The target is RimI, an actinomycete enzyme that acetylates ribosomal protein S18. The site spans helices, strands and loops, mixing exposed tyrosines with many acidic side chains.

Target sequence: MSKSPNSGITVSTAEVDAAESVVLLREYFAEMTARYIGRQPTDSEIESSMAEDPSTDLSGDTGRFLVARVNGRPVGCVGLRHYDEHTGELTRMFVVEPSRRQGLGASLLRAAERAAVELGMGAIRLDTRGDLVEARKLYADNGYEEIEPYSDALYADHWFEKRLCGMNSSQASRKIPRTAY

The starting binder is an antibody Fv: VH: QVQLVQSGGGVVQPRRSLRLSCAASGFLFFLGLMHWVRQAPGKGLEWVAVIDVAHDEKYYADSVKGRFTVSRDNSKNTLYLQMNSLRAEDTSVYYCAREPPPFGSQRQSSPGLDTWGQGTLVTVSS VL: QPVLTQPPSASGSPGQRVTISCSGSSSESRRMFFNWYQQLPGTAPKLLIYSSKRRPSGVPDRFSGSKSGTSASLAISGLQSEDEAVYYCAARERSDTPATVFGGGTKLTVL

The two are predicted to dock like this:
């Protein structure tokens, strides 16, 4: 059935402590830790990284956690938290490797932008390291503009922002082509 | 729950050596930056050294370079400062402090020294 | 090497707003970000502001930070007697090194 609802991408709010959310977050921290240390982390190292950077503020009035599903299976996530009263900050952007290049990154960004509007945010910011080339392309292709640094350059090389108060930024996000990430 | 507990200070004569210890608990000692910061009596804070724990990269203030060595023992969750060729001007309270790693929520923020040890007095006196 | 210059002292009365400045001199002004530390008498320093303007959990919102180029400012509104402390700014020595520089400190007296 080519139009089965199970063949589509869905993105929805999830609890950070739900079993499937914990699995995705663990994979995210495993990948980010590995890129930082230049080797595969141990299970204890992944657990330590997760414990030192808890995701508990990605809920309620402090933020959101969103999970992408394909045919009901969780395959990606993104978190949103406040940078300041009017600006959100993306974190935890992740898509499992077998599901990359299916437009999941763009679907996660659109959902995060809708969540940001619901939380009263007029813009979304993020920073990233230069070695995360695939993430930088995703943001550029989805209407994020590179901006002046807003965080310490020891740990980030690129800073992006998308304004949501203008209808142009909202409309631009709906037309962004699907890409891998 | 995260704590840094220091030891190893004391009174020592000039040109002698002393090793300070900083035992960490509440986190696994494989990431982040571990700093030494000192404060001479009645004076301000002076940065001394840092080790990037993940990459074993070490940086020193010019005032201590060649005399002090920062190191760690991950199996003991302990940071060390080996202080050689001590001088009267090295008399200070020495603090260890942690700067968190740069991913997750940390990717969006400049880290600060968010955890400090209690300080250890080193007195270099003849 | 950046030098972070702070006034040696500042004062205010309870309920007032006090501002403490921190002036740097780095050629990398766009990538210069400031932390602020509070040191109460006889204690270790405590992180008060990071990333020039962010507050750690547990720091009251009457403490705020800002940045303009190579300069930073700490503002304390609703001044209280327990705010009497020494305040230090800090920044990277350079944007590509973890090496850190502290300002000379500002002793705040609450009148």

Numbering is sequential along each chain. Nothing here is measured in a lab: every structure is computed, and every effect is judged from the modelled interface. Each mutant is made from, and compared with, the running best, initially the starting design.

With heavy-chain Leu28 to Thr plus light-chain Arg31 to Tyr and Pro98 to Leu, is binding tightened or loosened?

Prediction: Loosened, by the look of it. The shorter Thr28 only grazes target Ser48, where leucine lay against Ser44, Glu45 and Ser48. Tyr31 loses arginine's contacts with target Pro149, Ala153 and Trp159, while Leu98 still meets target Leu154. The starting design stays.

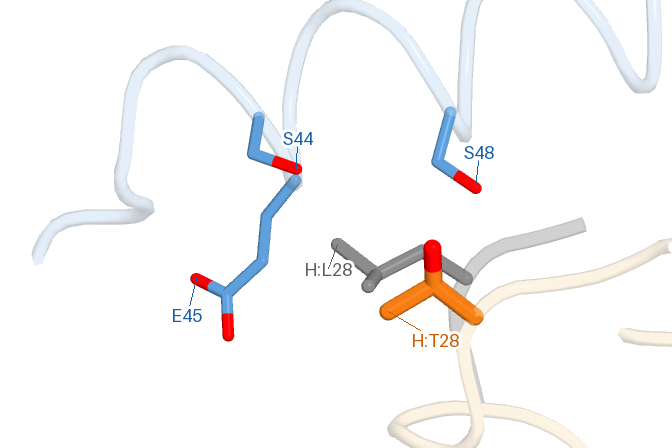
Heavy-chain Leu28 to Thr, old side chain gray and new orange, with target Ser44, Glu45 and Ser48 in blue. Each close-up shows one of several predicted models, with close polar atoms joined by dashes; a bond that most other predictions lack is treated as absent in the text.

Briefly: heavy-chain Leu28 to Thr plus light-chain Met32 to Leu and Phe33 to Ser, and the effect on binding?

Prediction: They impair it. The pose shifts, Thr28 hydrogen-bonds to target Ser48, and Leu32 brushes target Asp152. Ser33 hydrogen-bonds to that aspartate, perhaps poor compensation for a ring covering target Pro149 through Asp152.

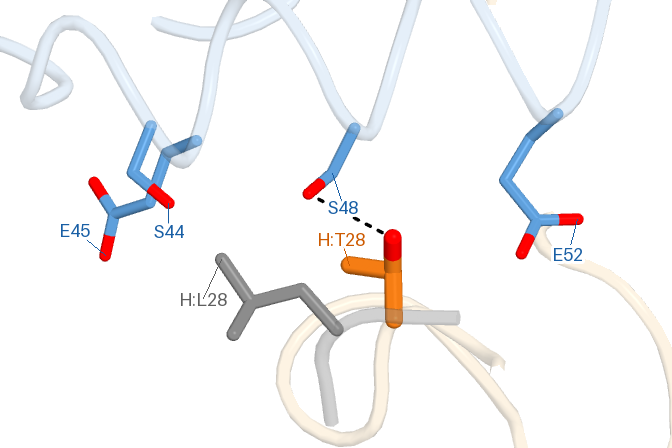
Heavy-chain Leu28 to Thr, with target Ser44, Glu45 and Ser48.

What do heavy-chain Ser110 to Tyr and light-chain Arg92 to Ile do to affinity?

Prediction: They lower it. Both original residues engage target Asp152. Tyr110 finds no lasting partner, uncharged Ile92 cannot keep the salt bridge, and the binder shifts.

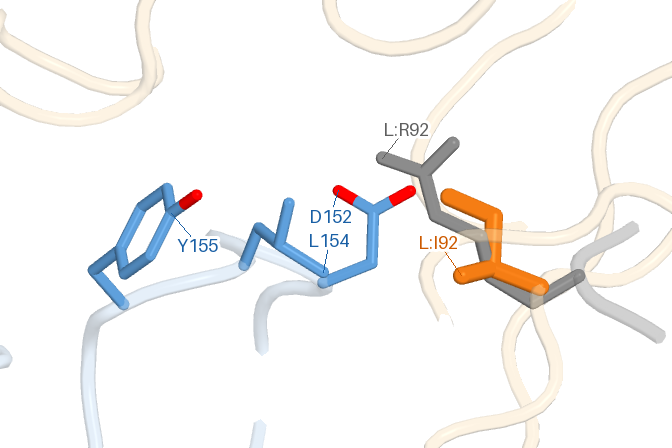
Light-chain Arg92 to Ile, with target Asp152 and Leu154.

How would you characterise the outcome of heavy-chain Pro102 to Thr with light-chain Pro98 to Glu?

Prediction: Impaired binding. In a shifted pose, Thr102 trades packing against target Tyr36 and Tyr155 for a hydrogen bond to the backbone of target Leu154. Charged Glu98 hardly reaches that leucine, so lost nonpolar contact may be the cost.

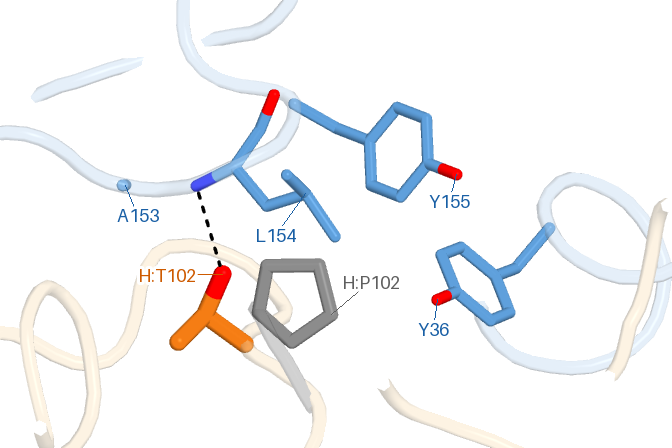
Heavy-chain Pro102 to Thr, with target Tyr36, Leu154 and Tyr155.

Should heavy-chain His55 to Arg and Gln108 to Tyr, with light-chain Phe33 to Ser, be adopted or avoided?

Prediction: Avoided, as binding drops. The pose moves, though Arg55 keeps target Tyr36 and adds Tyr155. Tyr108 gives up target Glu89, and Ser33 again swaps broad aromatic packing for hydrogen bonds to target Asp152.

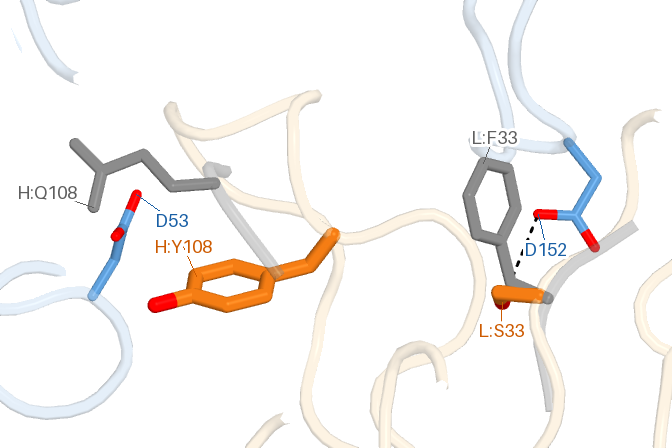
Heavy-chain Gln108 to Tyr and light-chain Phe33 to Ser, with target Asp53 and Asp152.

Do heavy-chain Glu99 to Ser and Gln108 to Gly, with light-chain Phe33 to Ser, push affinity up or down?

Prediction: Down. Ser99 removes a negative charge near target Asp152, which ought to help. Any relief seems outweighed as Gly108 loses target Glu89 and the Phe33 ring disappears.

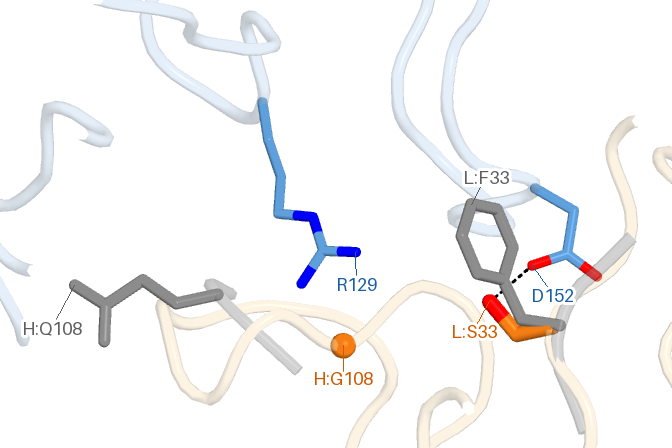
Heavy-chain Gln108 to Gly and light-chain Phe33 to Ser, with target Arg129 and Asp152.

With heavy-chain Leu33 to Asp, Arg98 to Asn and Pro111 to Ala, is binding tightened or loosened?

Prediction: Greatly loosened. Ala111 gains contact with target Asp152, but Asn98 loses the salt bridge to target Glu52, Asp33 has no stable partner, and the pose changes. A more negative binder probably suits this acidic site poorly.

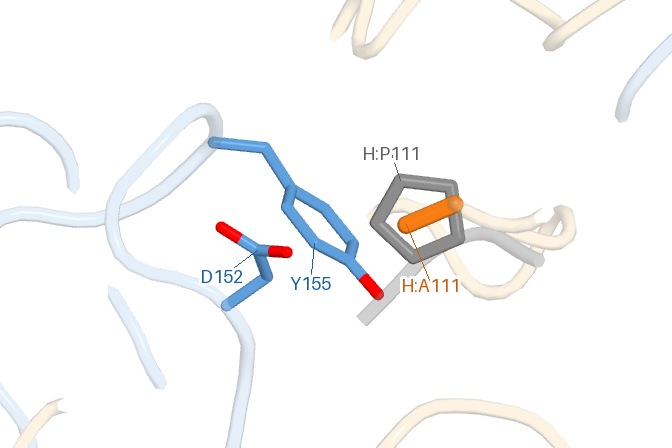
Heavy-chain Pro111 to Ala, with target Asp152 and Tyr155.

Briefly: heavy-chain Arg107 to Lys and Ser109 to Lys plus light-chain Arg31 to Tyr, and the effect on binding?

Prediction: They improve it, giving a new running best. Where serine skimmed target Ser151, Lys109 forms a salt bridge with target Glu52, a plausible source of the gain. Position 107 stays marginal, and Tyr31 this time rests against target Pro149 and Trp159.

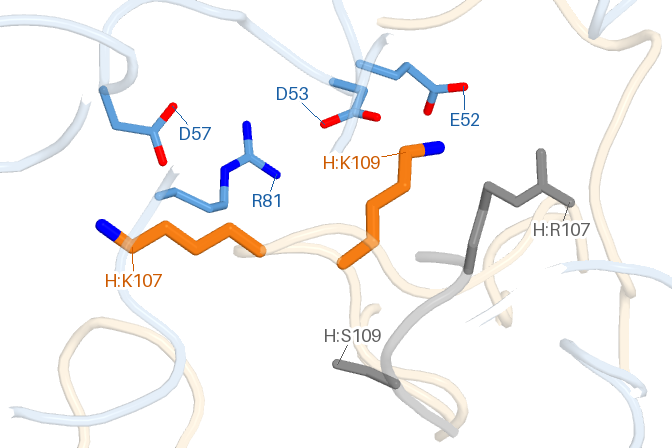
Heavy-chain Arg107 to Lys and Ser109 to Lys, with target Glu52 and Arg81.

What do heavy-chain Arg98 to Met and Ser110 to Gly do to affinity?

Prediction: They lower it. Position 110 makes no firm contact before or after, so the likelier cause is neutral Met98 forfeiting the salt bridge to target Glu52.

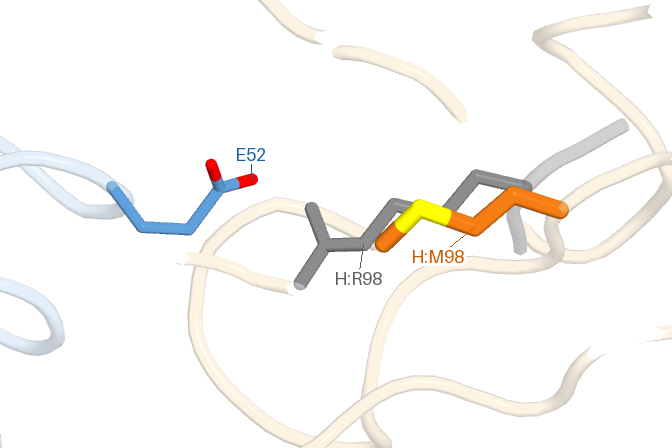
Heavy-chain Arg98 to Met, with target Glu52.

How would you characterise the outcome of heavy-chain Leu31 to Val and Phe103 to Trp?

Prediction: Essentially unchanged binding. Both positions keep target Tyr36, and the larger Trp103 also reaches target Phe29, Thr33 and Ser49. The contacts do not explain why this brings no gain. Neither mutation is kept.

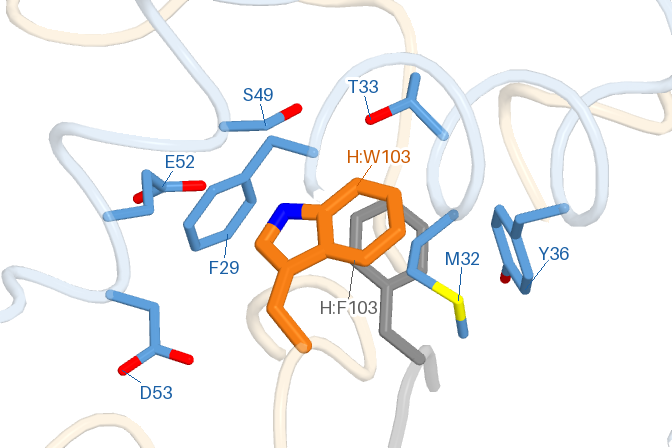
Heavy-chain Phe103 to Trp, with target Phe29, Thr33, Tyr36 and Ser49.

Should heavy-chain Leu31 to Lys, His55 to Arg and Pro102 to Ile be adopted or avoided?

Prediction: Avoided, as binding drops sharply. Lys31 gains a salt bridge to target Glu52 in an altered pose. However, Arg55 loses the hydrogen bond to target Tyr36's backbone and nears the like-charged target Arg129. Ile102 surrenders nearly all of proline's contact with target Tyr36, Leu154 and Tyr155.

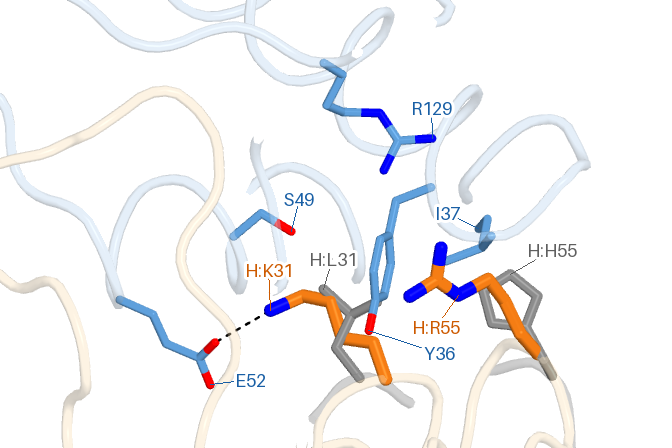
Heavy-chain Leu31 to Lys and His55 to Arg, with target Tyr36, Glu52 and Arg129.

Do heavy-chain Pro100 to Arg and Gly104 to Pro, with light-chain Arg30 to His, push affinity up or down?

Prediction: Down. Pro104 gains nonpolar contact with target Phe29 and Met32. That apparently cannot offset losing Pro100's backbone hydrogen bond to target Tyr155 and Arg30's salt bridge to target Glu148.

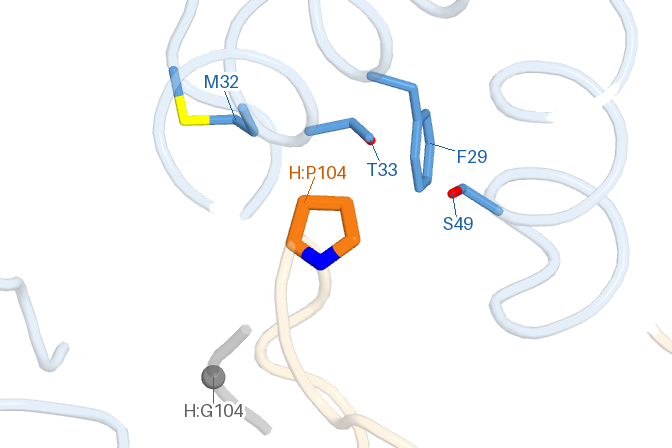
Heavy-chain Gly104 to Pro, with target Phe29 and Met32.

With heavy-chain His55 to Arg and Lys109 to Ser, is binding tightened or loosened?

Prediction: Loosened, it seems. Restoring Ser109 removes its position's salt bridge to target Glu52. Arg55 again loses the hydrogen bond to target Tyr36 and approaches target Arg129. Either could be responsible.

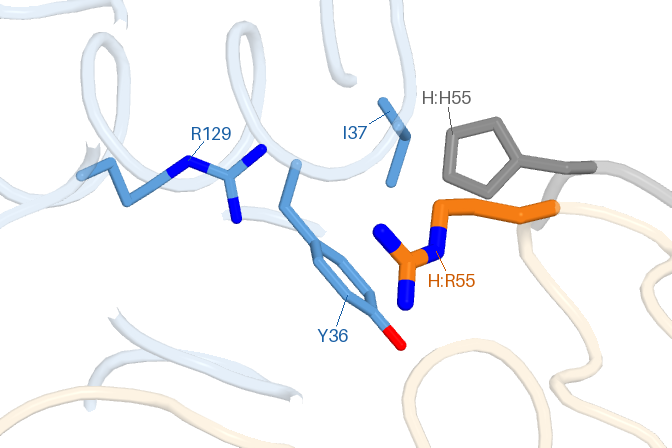
Heavy-chain His55 to Arg, with target Tyr36 and Arg129.

Briefly: heavy-chain Asp52 to Tyr and Pro102 to Glu plus light-chain Phe33 to Ser, and the effect on binding?

Prediction: They impair it severely. The binder cannot be placed reliably, so its new contacts are unknown. In the running best, Asp52 hydrogen-bonds to target Tyr36, Pro102 nestles among target Tyr36, Leu154 and Tyr155, and Phe33 covers target Pro149 through Asp152.

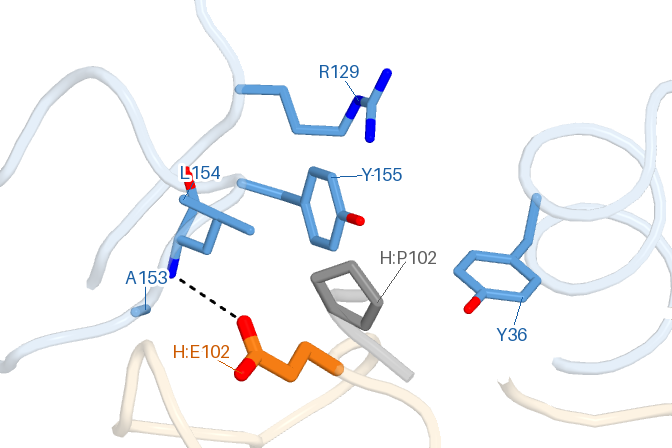
Heavy-chain Pro102 to Glu, with target Tyr36, Leu154 and Tyr155.

What do heavy-chain Pro101 to Val and Lys107 to Ser do to affinity?

Prediction: They raise it, and both join the running best. Val101 keeps target Tyr36 and adds Tyr155. Ser107 hydrogen-bonds to target Asp53, where lysine only brushed target Arg81. Heavy-chain Gln106 and Gln108 gain backbone hydrogen bonds, suggesting a better-seated loop.

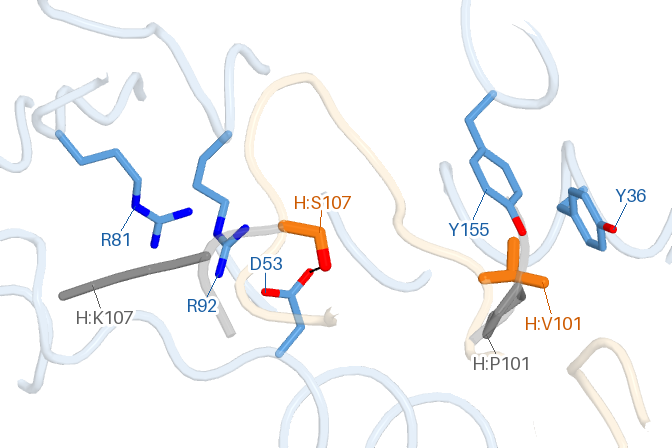
Heavy-chain Pro101 to Val and Lys107 to Ser, with target Tyr36, Asp53 and Tyr155.

How would you characterise the outcome of heavy-chain Phe30 to Leu and Pro102 to Leu?

Prediction: Improved binding, and both are carried forward. Leu30 keeps target Ile37 but loses Thr33 and Glu45, while Leu102 meets target Tyr155 as proline did. These contacts do not explain the gain. It may arise elsewhere, as light-chain Arg54 now hydrogen-bonds to target Tyr83's backbone and light-chain Arg92 reaches target Leu154.

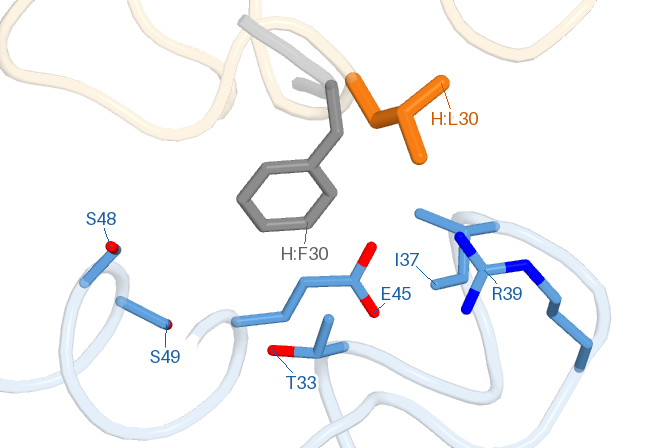
Heavy-chain Phe30 to Leu, with target Thr33, Ile37 and Glu45.

Should heavy-chain Ser105 to His and Ser107 to Arg, with light-chain Arg92 to Trp, be adopted or avoided?

Prediction: Avoided, as binding falls steeply. The two serines hydrogen-bond to target Glu89, Leu90, Thr91 and Asp127. Their replacements, probably too bulky, leave only a hydrogen bond from His105 to target Glu89. Trp92 touches target Asp152 without the salt bridge, and the pose shifts.

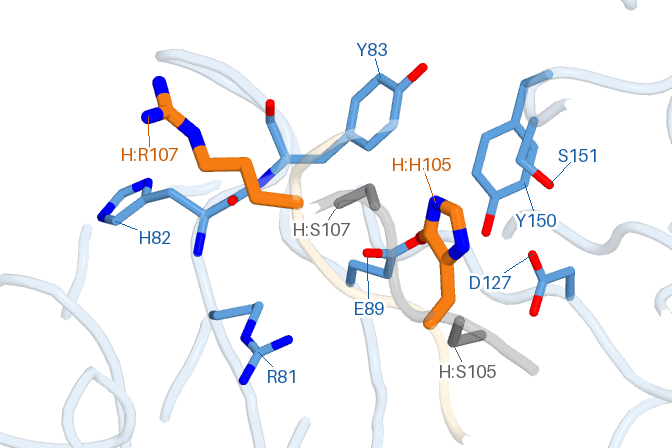
Heavy-chain Ser105 to His and Ser107 to Arg, with target Tyr83, Glu89 and Asp127.

The overall best carries heavy-chain Phe30 to Leu, Pro101 to Val, Pro102 to Leu, Arg107 to Ser and Ser109 to Lys, plus light-chain Arg31 to Tyr. Its interface is confidently modelled, and it is predicted to bind far better than the starting design.

Final sequence: VH: QVQLVQSGGGVVQPRRSLRLSCAASGFLFLLGLMHWVRQAPGKGLEWVAVIDVAHDEKYYADSVKGRFTVSRDNSKNTLYLQMNSLRAEDTSVYYCAREPVLFGSQSQKSPGLDTWGQGTLVTVSS VL: QPVLTQPPSASGSPGQRVTISCSGSSSESRYMFFNWYQQLPGTAPKLLIYSSKRRPSGVPDRFSGSKSGTSASLAISGLQSEDEAVYYCAARERSDTPATVFGGGTKLTVL

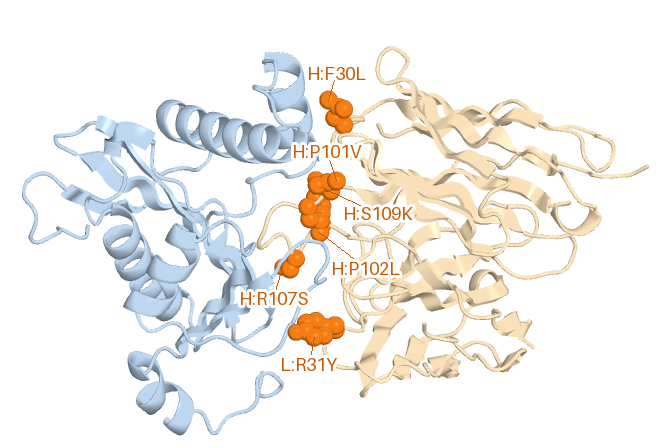
The final complex, target pale blue and binder pale orange, with side chains that differ from the start as orange spheres.

The predictions favor positive side chains facing the target's acids: heavy-chain Arg98 and Lys109 by target Glu52, light-chain Arg92 by target Asp152, and light-chain Arg30 by target Glu148. They favor nonpolar heavy-chain residues at 28, 30, 31 and 101 to 103, covering target Glu45, Ile37, Tyr36, Met32 and Tyr155, with heavy-chain Asp52 and His55 hydrogen-bonding to target Tyr36. Aromatic light-chain Tyr31 and Phe33 suit the loop around target Pro149, while small, polar heavy-chain Ser105 and Ser107 suit the strands around target Glu89.

They disfavor removing those positive charges, shrinking light-chain Phe33 to serine or heavy-chain Leu28 to threonine, crowding the strands, and placing arginine at heavy-chain 55. Heavy-chain 102 looks selective: leucine appears in an improved mutant, but threonine, glutamate and even isoleucine appear only in poorer ones. Because every mutant combines mutations, each single-position preference remains an inference.